Target, riboflavin kinase from Endopterygota: MTGFSVFSRLQVSQTLRKLQPQRCTQMTNRGLPHFAQGKVVKGFGRGSKELGIPTANFDEDVVGNLPEETEPGVYFGFAQIENGPIYKMVMSVGWNPFYKNTKKSMETYIIHKFDEDFYGKILKVVMLGYLRSEKDFKSVEDLIQAINNDVLEAQTKLDEEQFAKYKCDHFFTS

Starting minibinder: EIFEKEFELARKKADEVIKFLRENKDKAPEYLQAILILQRKTFRKWFGTDDEEGFEKGLKLIQQ

All structures and all changes in binding described here were computed, and none was checked by measurement.

## Variant 1

The starting design, the first template, received Phe20→Arg, Leu36→Ile, Phe55→His and Glu56→Lys. These binder residues had lain against target Ile144, Gly45 and Ile53 and, marginally, Ser48, respectively. The variant scored below the template. It had no reliable pose, but making both phenylalanines polar may have weakened the hydrophobic contacts.

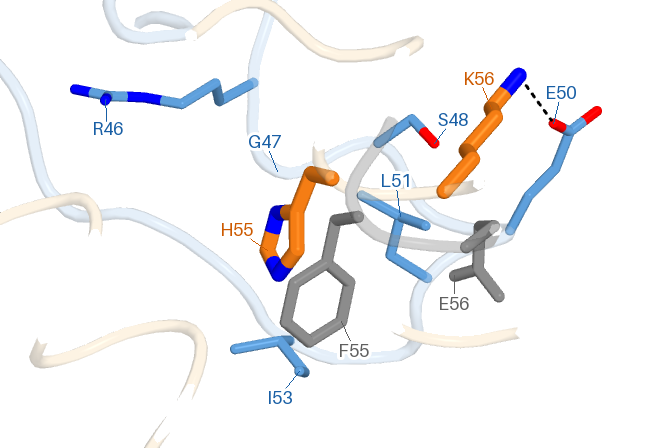
Phe55→His and Glu56→Lys near target Ser48, Leu51 and Ile53, with old side chains gray, new ones orange and target residues blue. Each close-up shows one of several predicted models, with close polar atoms joined by dashes; the text follows the consensus of the predictions, so the two can differ.

## Variant 2

Binder Lys13→Met changed a helix 1 residue with no steady target contact, and Thr42→Gln a helix 3 residue that grazed target Leu143. Predicted binding was stronger, and this became the template. Met13 settled against target Lys138, Ser139, Val140 and Leu143. Gln42 met target Asp136 and hydrogen-bonded to the Phe137 backbone, while binder Gln39 gained hydrogen bonds to Arg132 and the Lys135 backbone. Either mutation may have helped secure this target loop.

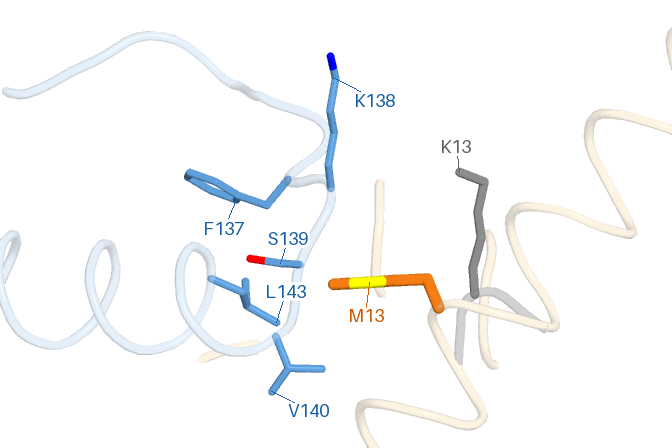
Lys13→Met beside target Lys138, Val140 and Leu143, with the old binder superposed on the new pose.

## Variant 3

Next came binder Glu16→Lys and Gln39→Phe. Glu16 had only brushed target Val140, whereas Gln39, in the loop after helix 2, had hydrogen-bonded to Arg132 and Lys135 and touched Phe137 and Leu143. The score fell far below the template's. No dependable pose emerged; phenylalanine's inability to make those hydrogen bonds is a plausible cause.

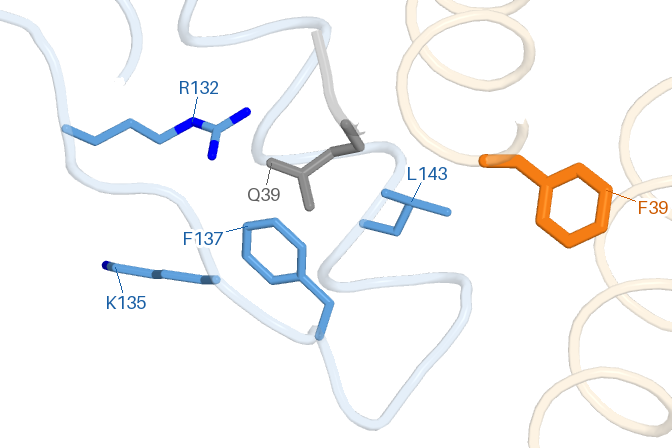
Gln39→Phe near target Arg132 and Lys135, with the variant overlaid on the template's pose.

## Variant 4

This variant combined binder Glu30→Lys, Gln39→Arg, Arg40→Lys and Arg44→Glu. Besides Gln39's hydrogen bonds, the old contacts were Glu30 with target Ile53, Arg40 with Phe44 and, faintly, Arg44 with Pro97. Predicted binding was much weaker. The binder could not be placed with confidence, though an arginine at 39 might be repelled by target Arg132.

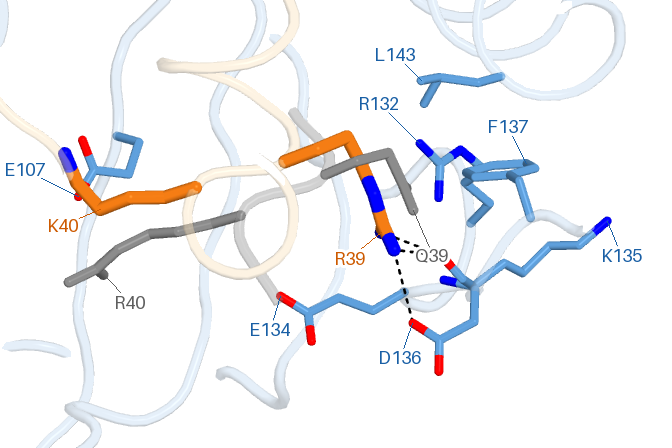
Gln39→Arg and Arg40→Lys with target Glu107, Arg132 and Lys135.

## Variant 5

Binder helix 3 took Gln42→Trp and Trp46→Tyr. Gln42 had engaged target Asp136 and Phe137, and Trp46 had rested on Leu143. The modelled interface deteriorated sharply. With the pose uncertain, the loss of Gln42's hydrogen bond and a smaller ring over Leu143 both remained possible explanations.

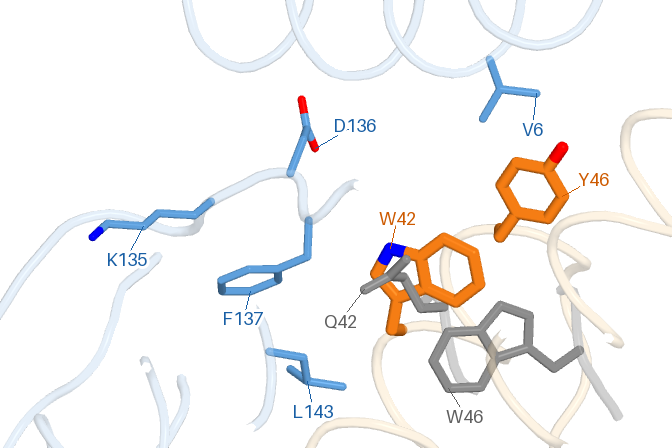
Gln42→Trp and Trp46→Tyr near target Asp136, Phe137 and Leu143.

## Variant 6

Glu16→Lys was paired with Phe20→Ala in binder helix 1. Glu16 had skimmed target Val140, and Phe20 had covered Val140 and Ile144. This variant scored below the template. Lys16 stayed peripheral, while Ala20 lost Ile144 and hardly reached Val140, suggesting that this hydrophobic patch needs a large side chain.

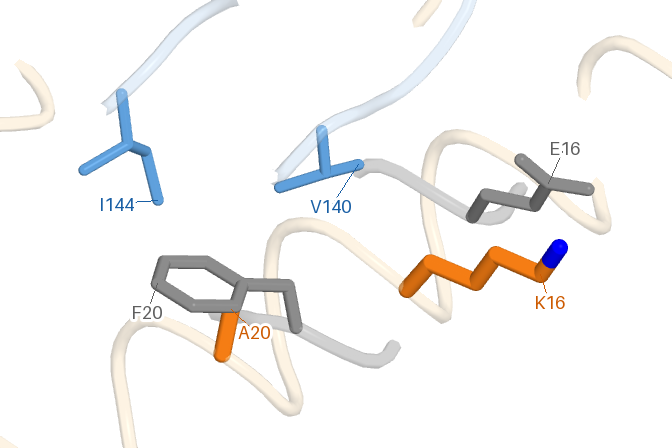
Phe20→Ala and Glu16→Lys opposite target Val140 and Ile144.

## Variant 7

The binder mutations were Leu38→Thr and Asp50→Phe. Leu38, ending helix 2, had touched target Val90, and the loop residue Asp50 had grazed Phe44. Predicted binding weakened. Thr38 met target Val74 instead, Phe50 reached Pro97, and binder Arg40 and Lys41 gained backbone hydrogen bonds to Glu134. These gains perhaps could not offset a smaller, more polar residue among the valines.

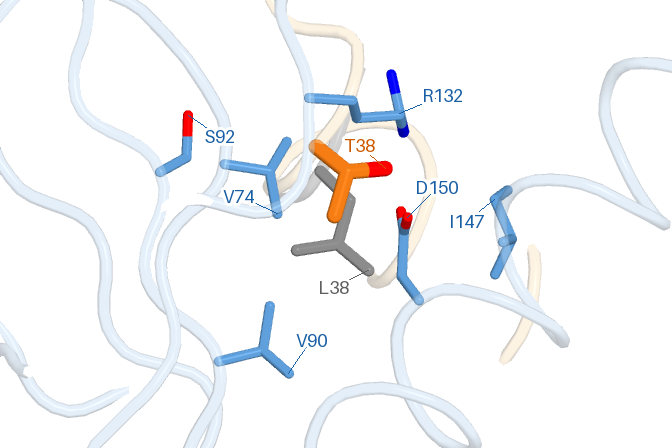
Leu38→Thr among target Val74, Val90 and Ile147.

## Variant 8

Binder Ile37→Thr and Gln42→Leu were made together. Ile37 had lain against target Glu107 and Tyr109, its backbone hydrogen-bonded to Ser92, and Gln42 had bonded to the Phe137 backbone. The variant scored far below the template. No trustworthy pose was found, but a nonpolar contact had turned polar and a hydrogen-bonding side chain nonpolar, and either could have been costly.

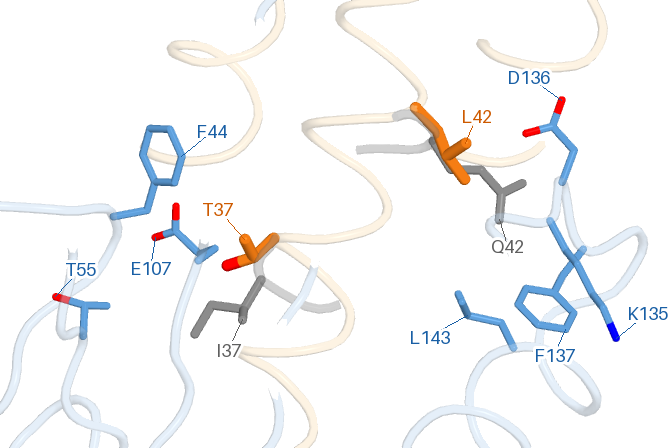
Ile37→Thr and Gln42→Leu near target Glu107 and Phe137, with the variant superposed on the template's pose.

## Variant 9

Met13→Phe and Ile37→Val altered the binder's contacts with target Lys138, Ser139, Val140 and Leu143, and with Ser92, Glu107 and Tyr109, respectively. Predicted binding was about the same, and the template was kept. Phe13 added target Phe137, and Val37 preserved the isoleucine's contacts. Both sites apparently tolerated these hydrophobic exchanges.

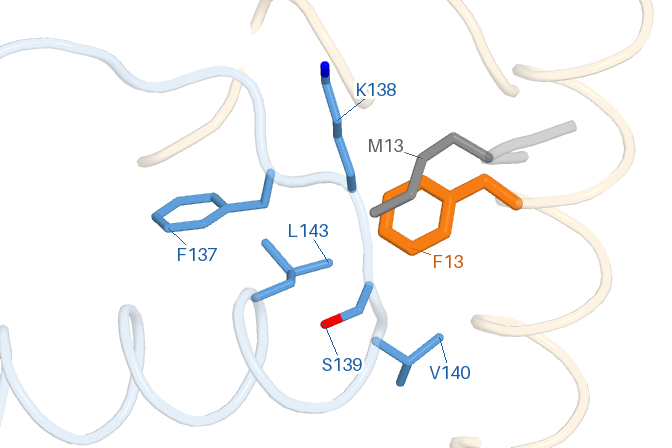
Met13→Phe against target Phe137, Val140 and Leu143.

## Variant 10

Binder Met13→Ile was combined with Gln33→Arg. Met13 had spanned target Lys138 to Val140 and Leu143; Gln33, in helix 2, had touched Ile53 and hydrogen-bonded to its backbone. The modelled interface deteriorated. Ile13 retained only Lys138, Arg33 touched Ile53 and Tyr109 without the hydrogen bond, and binder Gln39 lost its bonds to Arg132 and Lys135. Isoleucine's branching near the backbone may have suited this site poorly.

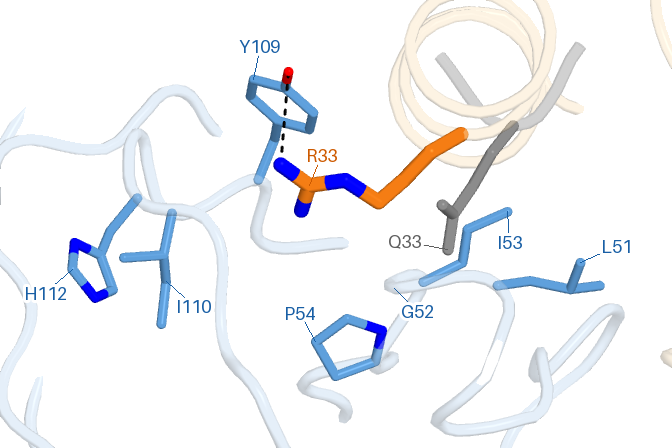
Gln33→Arg near target Ile53 and Tyr109.

## Variant 11

Ile35→Phe replaced a binder residue contacting target Leu143 and Ile147, and Gln42→Glu one contacting Asp136 and Phe137. The pair scored below the template. Phe35 added target Ile144, but Glu42 lost the Phe137 hydrogen bond and put a negative charge near Asp136. Repulsion seemed the likelier cause, although neither mutation was tested alone.

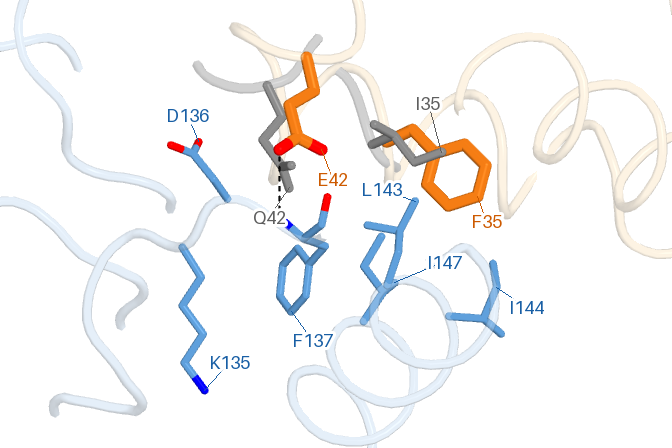
Gln42→Glu and Ile35→Phe with target Asp136, Phe137, Leu143 and Ile147.

## Variant 12

The binder received Tyr31→Phe, Leu36→Tyr, Ile37→Leu and Arg40→Gln. Tyr31 had touched target Ile144 and Asn148, Leu36 and Arg40 had met Phe44, and Ile37 had engaged Ser92, Glu107 and Tyr109. Predicted binding dropped steeply. The pose was too uncertain to show which mutation mattered.

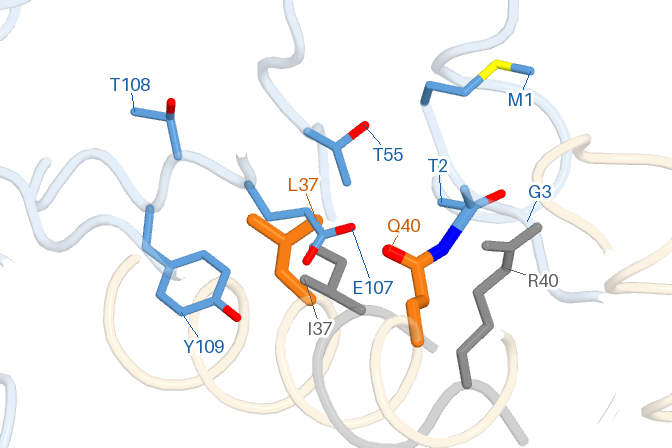
Ile37→Leu and Arg40→Gln with target Thr55, Glu107 and Tyr109.

## Variant 13

Here the binder mutations were Met13→Leu, Pro29→Glu, Leu36→Lys and Glu52→Lys. Met13 had covered target Lys138 to Val140 and Leu143, Pro29 had no steady partner, Leu36 had touched Phe44, and Glu52 had touched Arg46. The modelled interface improved, and all four entered the template. Lys36 formed a salt bridge with target Glu107, a plausible but unisolated source of the gain. Leu13 kept all but Leu143, Glu29 reached Leu51, and Lys52 brushed Lys49.

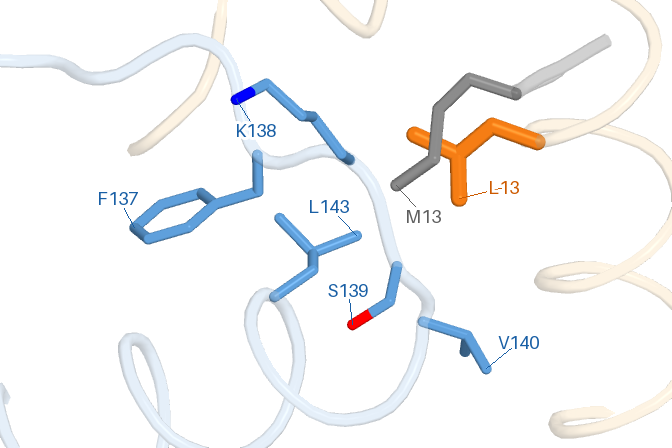
Met13→Leu beside target Lys138, Ser139 and Val140.

## Variant 14

Binder Glu16→Lys, at the fringe of target Val140, was joined by Arg40→Pro. In this template Arg40 had hydrogen-bonded to target Ser105, formed a salt bridge with Glu107 and bonded to Glu134 through its backbone. The result scored far below the template. It lacked a credible pose, perhaps because proline has neither arginine's charge nor a backbone NH.

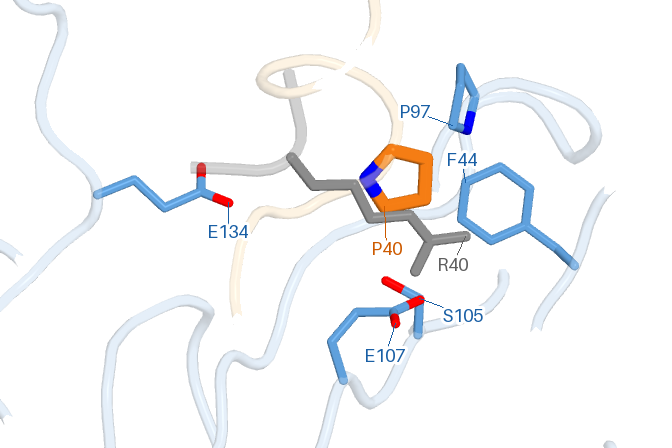
Arg40→Pro near target Ser105, Glu107 and Glu134.

## Variant 15

Ala34→Ile changed a binder residue facing target Tyr109, and Gln39→Phe the one hydrogen-bonded to Arg132 and Lys135. Predicted binding was weaker. Ile34 added target Ile147, and Phe39 spread over Arg132, Phe137, Leu143, Ala146 and Ile147. However, Gln39's hydrogen bonds disappeared, as did binder Tyr31's bond to Asn148 and Arg40's salt bridge. Extra hydrophobic contact apparently did not repay the polar losses.

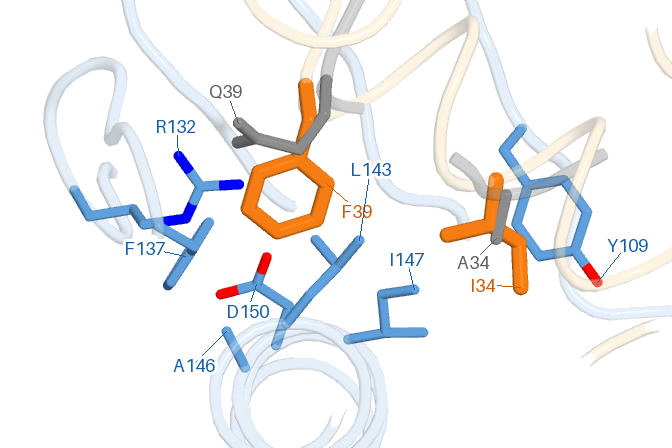
Gln39→Phe and Ala34→Ile among target Tyr109, Arg132, Phe137 and Ile147.

## Variant 16

Binder helix 2 took Gln33→Ser and Ile37→Val. Gln33 had touched target Tyr109, and Ile37 had engaged Thr55, Ser92, Glu107 and Tyr109. This variant scored above the template and replaced it. Both residues kept their contacts, Val37 added target Thr108, and binder Leu38 gained Val74 and Asp150. Smaller side chains may have let the helix seat better, although Ile37→Val had brought no net gain alongside Met13→Phe.

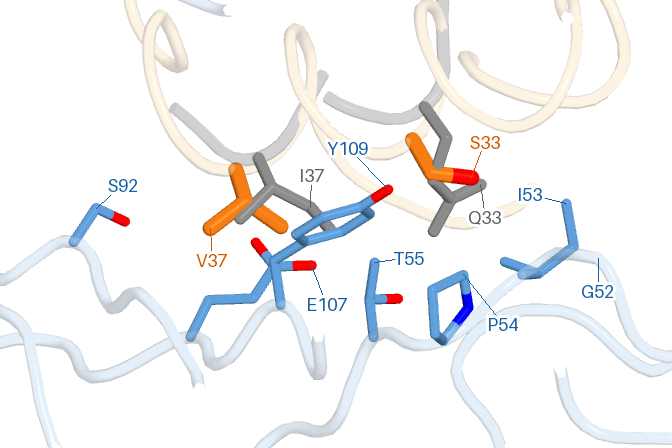
Ile37→Val and Gln33→Ser near target Thr55, Glu107 and Tyr109.

## Variant 17

Binder Leu13→Lys, Lys36→Phe, Trp46→Tyr and Phe55→Asn were introduced together. The old residues had met target Lys138 to Val140, Glu107, Leu143 and Ile53, respectively. The modelled interface deteriorated greatly. Lys13 made only a hydrogen bond to the Lys138 backbone, Phe36 traded the salt bridge for contact with Thr55, Tyr46 scarcely reached Phe137 and Leu143, and Asn55 shifted to Leu51. The losses probably added up.

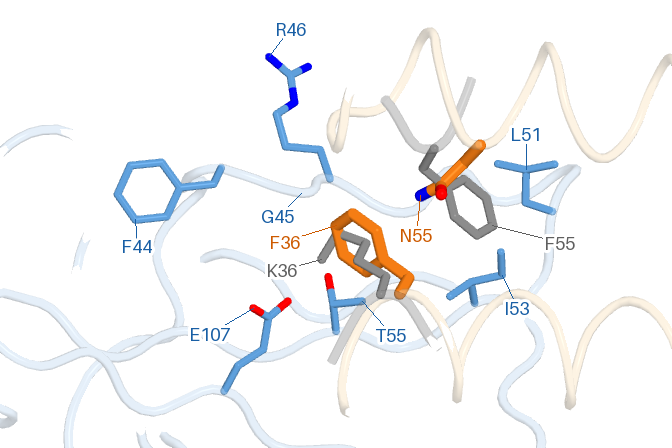
Lys36→Phe and Phe55→Asn near target Leu51, Ile53, Thr55 and Glu107.

## Variant 18

Leu13→Met changed the binder residue lying along target Lys138 to Val140, and Glu56→Lys a helix 4 residue without a steady partner. Predicted binding was essentially unchanged, so the template stayed. Met13 regained target Leu143, binder Val17 lost Val140, and Lys56 remained unengaged. Leucine and methionine appeared roughly interchangeable at 13.

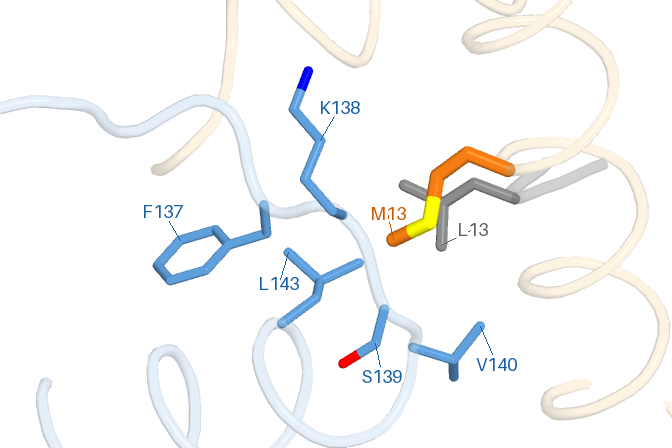
Leu13→Met with target Lys138, Val140 and Leu143.

## What the predictions favor

Variant 16 was the best design and scored far above the start, with a confidently modelled interface. It carried Lys13→Leu, Pro29→Glu, Gln33→Ser, Leu36→Lys, Ile37→Val, Thr42→Gln and Glu52→Lys.

Final minibinder: EIFEKEFELARKLADEVIKFLRENKDKAEEYLSAIKVLQRKQFRKWFGTDDKEGFEKGLKLIQQ

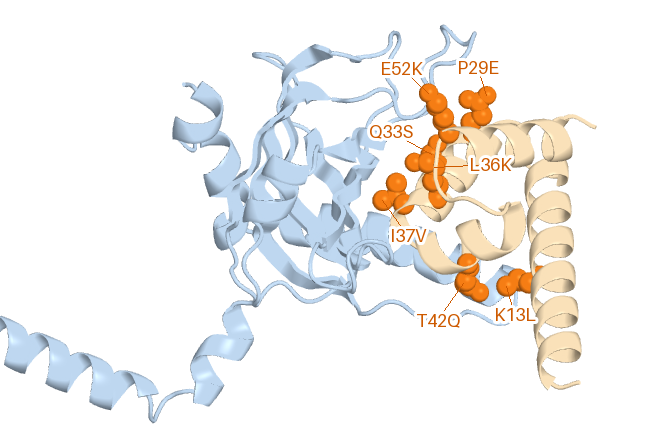
The final complex, with the target pale blue, the binder pale orange and side chains that differ from the start as orange spheres.

Because mutations came in groups, the preference at any single position is an inference. The predictions favored hydrophobic cover for target Val140, Leu143, Ile144 and Ile147, supplied by leucine or methionine at binder 13 together with Phe20, Tyr31, Ile35 and Trp46. Binder Phe55 covered target Ile53. Along the target's strands, they favored small residues at binder 33 and 34, valine or isoleucine at 37, and Leu38 against target Val74 and Val90.

The favored polar contacts were binder Lys36 with target Glu107, Arg40 with Ser105, Gln39 with Arg132 and the Lys135 backbone, and Gln42 with Asp136 and the Phe137 backbone. Changes to avoid, on these predictions, were replacing either glutamine, putting a negative charge near target Asp136, placing proline at binder 40, and making the residues at binder 20, 38, 46 or 55 smaller or more polar.